Designing a minibinder against UDP-glucose 4-epimerase

This site poses a problem of mixed chemistry. Nonpolar patches lie beside charged side chains on the target's helices, and the neighboring loops offer backbone groups for hydrogen bonding. A binder has to cover the patches while giving suitable partners to any polar groups it buries. The target is UDP-glucose 4-epimerase from Alphaproteobacteria, possibly just one domain of it, and the binder is a 94-residue miniprotein. All structures and binding effects here are computed estimates that only experiments could confirm.

Target sequence: MAGADPQGRSGQSTPRATHLIKVAAEVALGKREALEIYGTDWPTADGTGVRDFIHVDDLAAAHRLAIEALCNGTGNRIYNCGYGHGFSVSAVVSTLGEITGKPLPTRAAPRRPGDLAEVVADSAALRENLGWRPRHDDLREILRHSLAWEARS

Starting binder: MDELEKSWEILIDNADELAKTGKLKKVFRALLSTPSEEEDSAAINYREAIRKLVKEFLEKSDSPVMQEMKALFDEVVEEEEEDGIPTIIIRPKQ

Folding the sequences together gives this model.
Amino acid sequence: MAGADPQGRSGQSTPRATHLIKVAAEVALGKREALEIYGTDWPTADGTGVRDFIHVDDLAAAHRLAIEALCNGTGNRIYNCGYGHGFSVSAVVSTLGEITGKPLPTRAAPRRPGDLAEVVADSAALRENLGWRPRHDDLREILRHSLAWEARS
Amino acid sequence: MDELEKSWEILIDNADELAKTGKLKKVFRALLSTPSEEEDSAAINYREAIRKLVKEFLEKSDSPVMQEMKALFDEVVEEEEEDGIPTIIIRPKQ
């Protein structure tokens, strides 16, 4: 793990929920009462966790390239997918508030066991070996898309 | 999302050869599985979209390889597992 980032995940083997965008969209649509913010004292710029949120269309493009490689006889490979930088929980909350025109309901909660202050992907292999070129690296675009998705379901 | 349709078309274009070489189930499972060890929002939405798209195409076709894929679809969806064929993994900063 990199430099000053806390290594908070010792001993945990369960998948970490990175559902923030989906849950935040559900809260914005009234499907959930409030978004829980797990820790506001992280050593990050605004005290909230930072994650490399990817637009589903960029993920789909990466996956298409990987499927093509599998069909062409390459073996299984692991590719990190992401933009290489992240957005904080606070940025997600404030940006959704701007998009919807009203503050997003939130509730502070303690850090979860195994959470990290910052989680971003190193996608060099995906970009260099498969030619992946992200087109939707923009938090507002990501959030608008997630809202539209949740409104349809 | 034309990328989902492209992924399906790539699999279909290769389906007969994949079936002959015993690789069809592996690639089909990779197409339908979450591409991430973590259940992030994009991976969840991708899985929902690709499974819906594939189900719709399978309902329209009757070829022998499509019948094999219809059976595999039910198996893969019911298992709800990633079988260690990781195509795309989102990992912590290193």

The binder meets the target with three helices and several loop segments, including its C-terminal tail. Each variant is made from, and compared with, the current lead, which at first is the starting design.

The mutation K6L is predicted to destabilize the complex greatly. In the binder's first helix, K6 packs against target R64 despite their like charges. Leucine would remove that repulsion, yet the variant has no reliable binding pose. A long, flexible side chain with a polar tip may suit this spot better than a branched hydrocarbon.

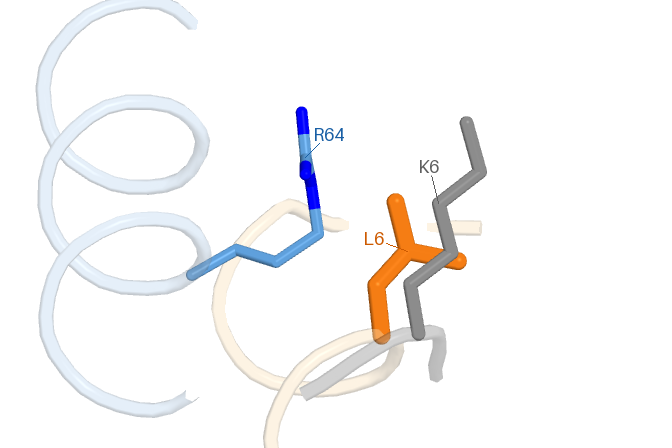
K6L overlaid on the earlier pose near target R64, with the old side chain gray, the new one orange and target residues blue. These views use one predicted model apiece and draw its polar contacts as dashes; a bond that most other predictions lack is treated as absent in the text.

The N14V variant is predicted to bind far less strongly than the current lead. Binder N14, further along the same helix, rests against target C71, and with valine no convincing complex emerges. Valine branches at its beta carbon, which helices tolerate poorly, and it lacks asparagine's amide.

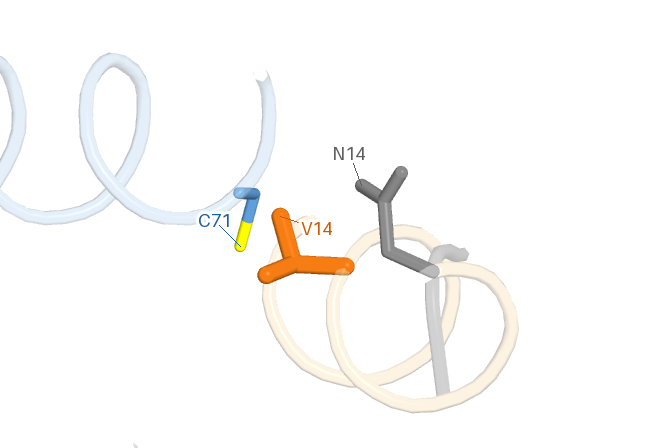
N14V overlaid on the earlier pose beside target C71.

The binder with M1W underperforms the current lead by a wide predicted margin. Its N-terminal methionine lies against target V56, D57 and W149, whereas the tryptophan variant finds no dependable pose. A rigid ring system probably cannot adapt to this surface as methionine does.

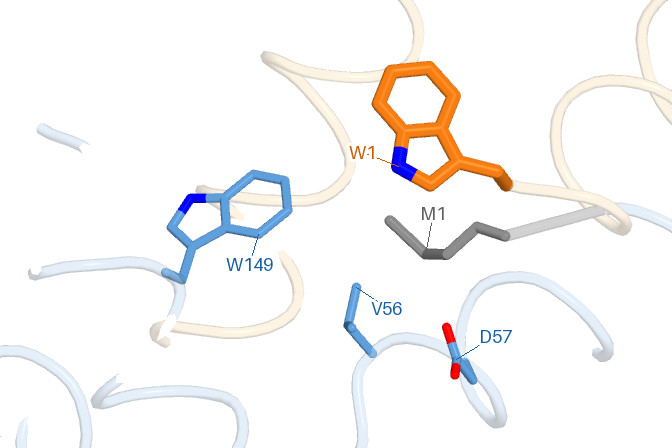
M1W with target V56, D57 and W149.

For binding the target, N14S is expected to make the binder far inferior to the current lead. Serine is small and polar, but it too leaves the binder's placement uncertain. Branching therefore cannot explain both results at this position, and asparagine's particular size and shape beside target C71 may be what matters.

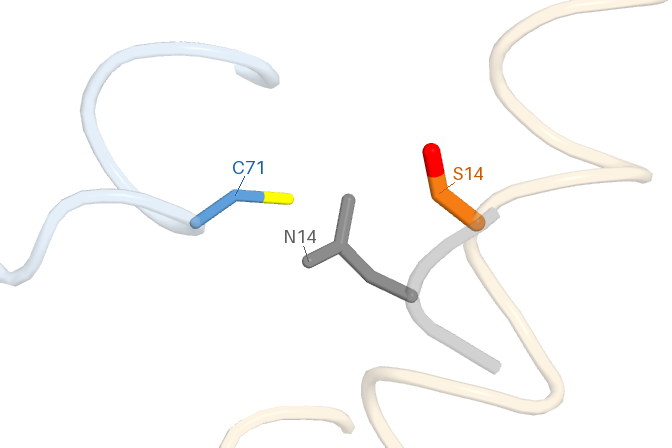
N14S beside target C71.

E3R sharply destabilizes the modelled complex. Binder E3 packs on target A60, A61 and R64 and forms a salt bridge with R64. Arginine replaces that attraction with a like charge, a plausible reason why no well-defined pose remains.

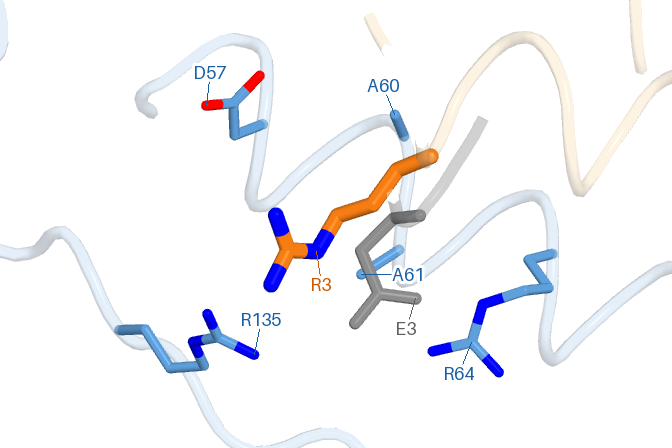
E3R with target D57, A60, A61, R64 and R135.

Computed binding for S7E is much weaker than for the current lead. Binder S7 also touches target R64, so a glutamate might seem a natural partner, but the variant cannot be docked with confidence. The longer side chain may crowd an arginine already surrounded by binder E3, K6 and I10.

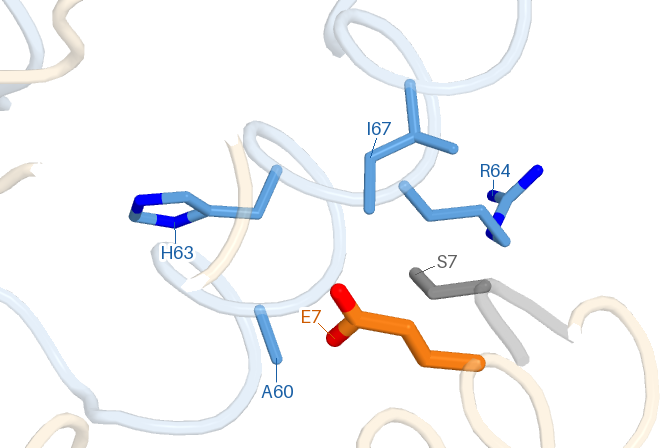
S7E with target A60, H63, R64 and I67.

The binder with K26R roughly matches the current lead in predicted binding. In the second helix, K26 only grazes target N76, and arginine makes no consistent contact. Elsewhere, binder R91 gains a hydrogen bond to the backbone of target D52, while binder K93 loses its backbone bond to target V120. The position appears peripheral, and lysine stays.

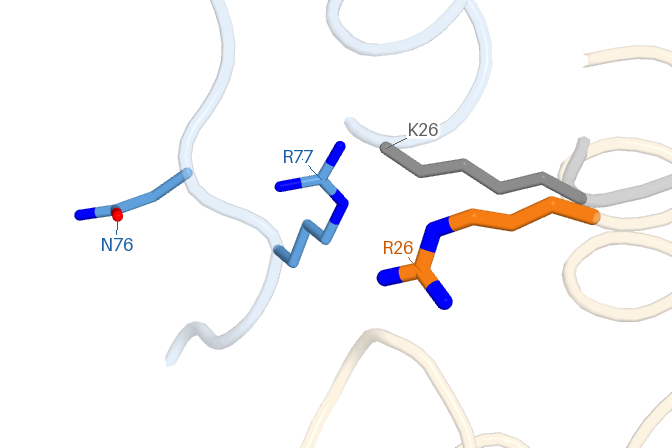
K26R near target N76 and R77.

L31I presumably leaves the binder far inferior to the current lead, judging by computed binding. Binder L31, in the second helix, packs on target I67, and the isoleucine variant has no trustworthy pose. The two side chains are isomers, so shape is the likely issue: branching nearer the backbone could disturb the helix or its fit against the target.

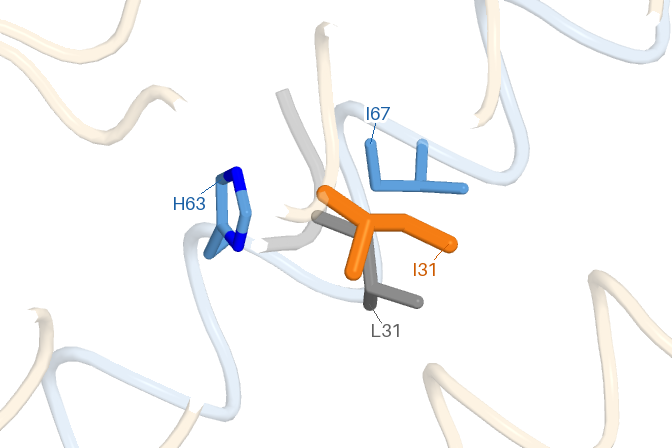
L31I with target H63 and I67.

N45Q is predicted to stabilize the complex. In the binder's third helix, N45 packs on target W149. Glutamine keeps that contact, adds packing on target V56 and hydrogen-bonds to target H145 and S146. Its extra methylene probably brings the amide within reach of these partners.

Other contacts adjust too. Binder V27, S41 and E48 gain packing on target I67, I21 and W149, respectively. Binder M1 leaves target W149, and hydrogen bonds from binder A30 to target H63 and binder S41 to target K22 disappear. The N45Q variant becomes the current lead.

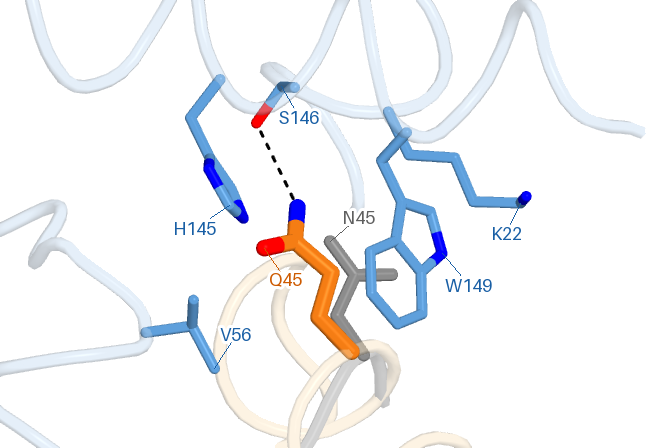
N45Q with target K22, V56, H145, S146 and W149.

The Y46A variant binds less strongly than the current lead in the prediction. Binder Y46 covers target A60 and H63, while alanine merely brushes target V56. Packing by binder V27, S41 and I44 is also lost, and a new backbone hydrogen bond from binder L31 to target H63 does not compensate. The ring likely fills space that helps seat the third helix.

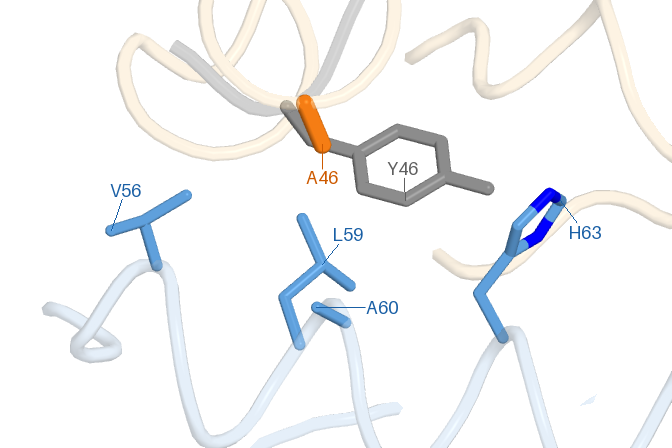
Y46A with target V56, L59, A60 and H63.

The binder with I90E is predicted to outbind the current lead. In the binder's tail, I90 makes only glancing contact with target I54 and C81. The pose shifts with glutamate, which packs on target I78 and forms backbone-to-backbone hydrogen bonds with target Y79 and C81. Binder I88 trades packing on target A62, H63 and Y79 for packing on L70 and a backbone bond to Y79, while binder I89 picks up target A62.

The new hydrogen bonds do not involve the carboxylate, so the benefit probably comes from how the tail lies along the target's backbone. N45Q/I90E is now the current lead.

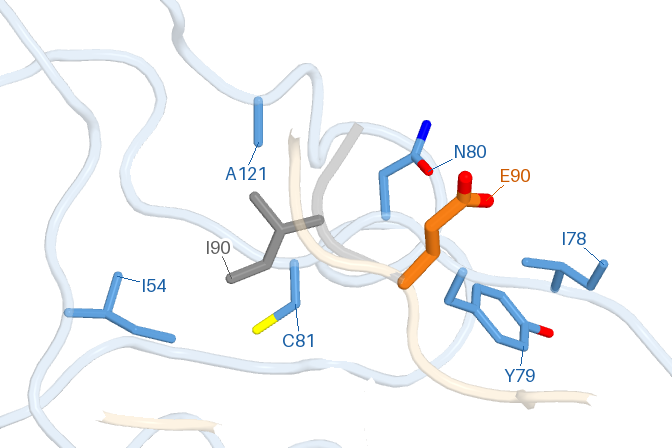
I90E with target I54, I78, Y79, N80, C81 and A121.

In predicted binding, S41Y puts the binder on par with the current lead. Binder S41, in the third helix, touches target I21. Tyrosine also reaches target K22, S146 and W149 and hydrogen-bonds to E150, but binder I44 loses target H19 and binder P92 loses target V119. The gains and losses may cancel, and serine is retained.

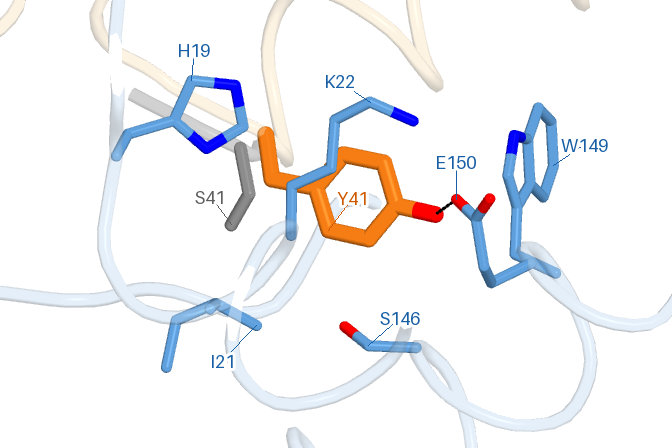
S41Y with target H19, I21, K22, S146, W149 and E150.

S7A leaves the computed stability of the complex about unchanged. Alanine packs on target R64 just as serine does. Binder E39 gains a backbone hydrogen bond to target H19, and binder I89 loses contact with target A66. Alongside S7E, this suggests that small size matters more here than the hydroxyl. The mutation is not carried forward.

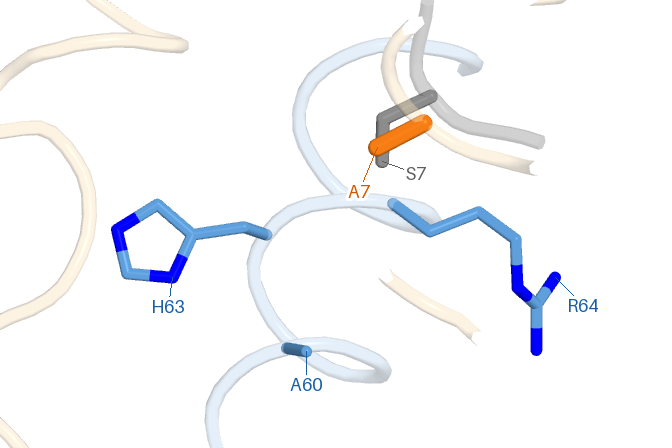
S7A with target A60, H63 and R64.

The E3L variant is expected to bind far more weakly than the current lead. Leucine could in principle cover target A60 and A61, but it cannot form the salt bridge with target R64, and no credible pose is found. Since neutral and positive replacements both fare badly, the negative charge is probably important.

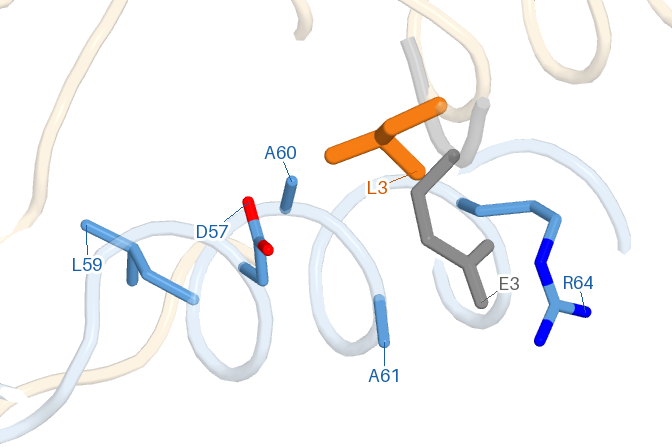
E3L overlaid on the earlier pose with target D57, L59, A60, A61 and R64.

The binder with A49M about matches the current lead in modelled binding. In the third helix, A49 scarcely reaches target W149, whereas methionine packs on both W149 and V56. Meanwhile binder M1, P92 and Q94 lose their contacts with target V56, V119 and R51, respectively. The new methionine may partly just take over from M1, and alanine stays.

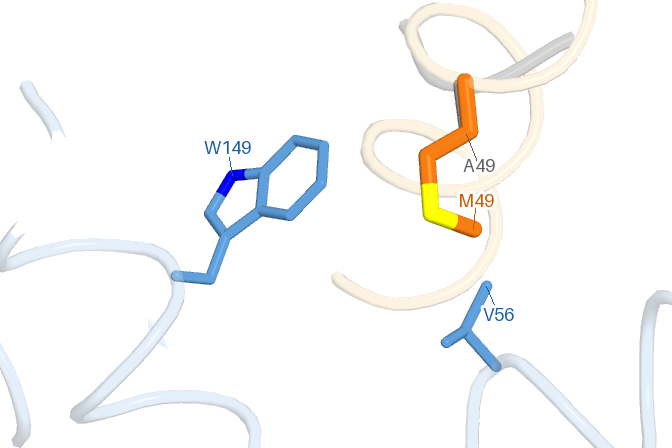
A49M with target V56 and W149.

L18R is expected to make the binder far inferior to the current lead at binding the target. Binder L18, in the first helix, hardly touches target C71, yet arginine leaves the pose unresolved. The interface contacts do not explain this, though leucine might support the binder's own fold.

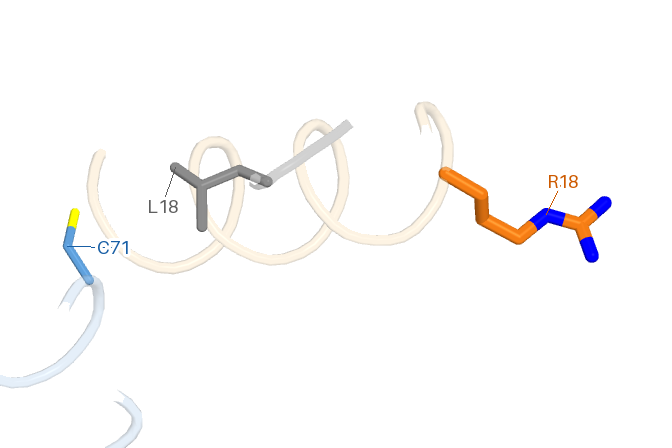
L18R overlaid on the earlier pose near target C71.

A42Q destabilizes the predicted complex. Binder A42, in the third helix, sits against target I54 and V56. Glutamine keeps these contacts, adds target I21 and hydrogen-bonds to target S146. However, binder Q45 loses its hydrogen bond to target H145, and binder S7 and S41 lose their packing. The larger residue seems to gain contacts at its neighbors' expense.

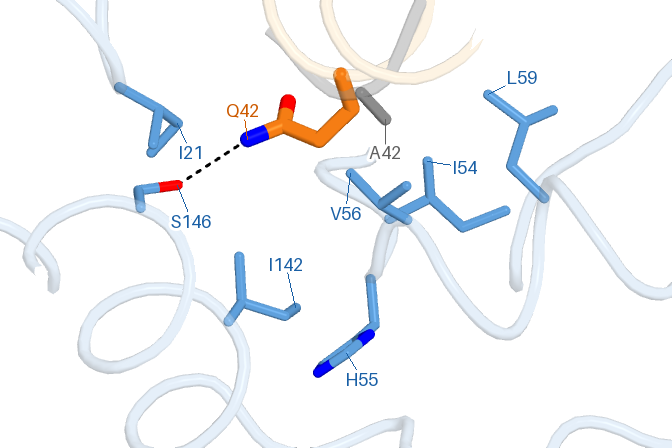
A42Q with target I21, I54, H55, V56, L59, I142 and S146.

Predicted binding for M1R is weaker than for the current lead. Methionine packs on target V56 and D57, while arginine makes no lasting contact, despite the acidic D57 nearby. Binder E39 and Q94 gain contacts, but binder S7, S41 and P92 lose theirs. Together with M1W, this points to a preference for a slim nonpolar side chain.

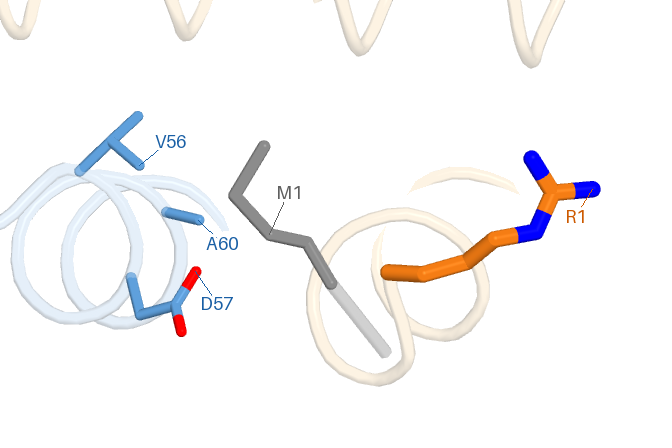
M1R with target V56, D57 and A60.

The best design overall is N45Q/I90E. It is predicted to bind far better than the starting design, and its interface is modelled with confidence.

Final binder: MDELEKSWEILIDNADELAKTGKLKKVFRALLSTPSEEEDSAAIQYREAIRKLVKEFLEKSDSPVMQEMKALFDEVVEEEEEDGIPTIIERPKQ

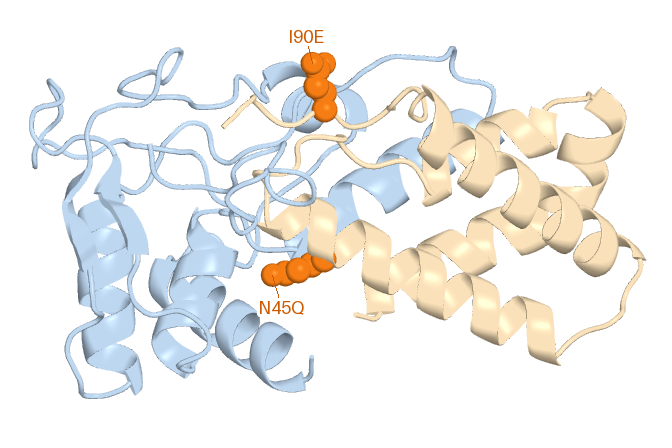
The final complex, with the target pale blue, the binder pale orange and the side chains that differ from the start as orange spheres.

Against this target, the predictions favor an acidic residue at binder position 3 to pair with target R64, with lysine at 6 and a small residue at 7. They favor methionine at 1 against target V56 and D57, asparagine at 14 against target C71, and leucine at both 18 and 31. In the third helix, they favor alanine at 42, a glutamine at 45 that reaches target H145 and S146, and a large ring at 46 over target A60 and H63. The tail does best with glutamate at 90 and its backbone paired with target Y79 and C81.

Binder positions 26, 41 and 49 tolerate the substitutions tried, without a clear predicted gain. The changes to avoid are removing the acid at 3, adding bulk at 1, 7 or 42, trimming 46, introducing beta branching at 14 or 31, and placing arginine at 1 or 18.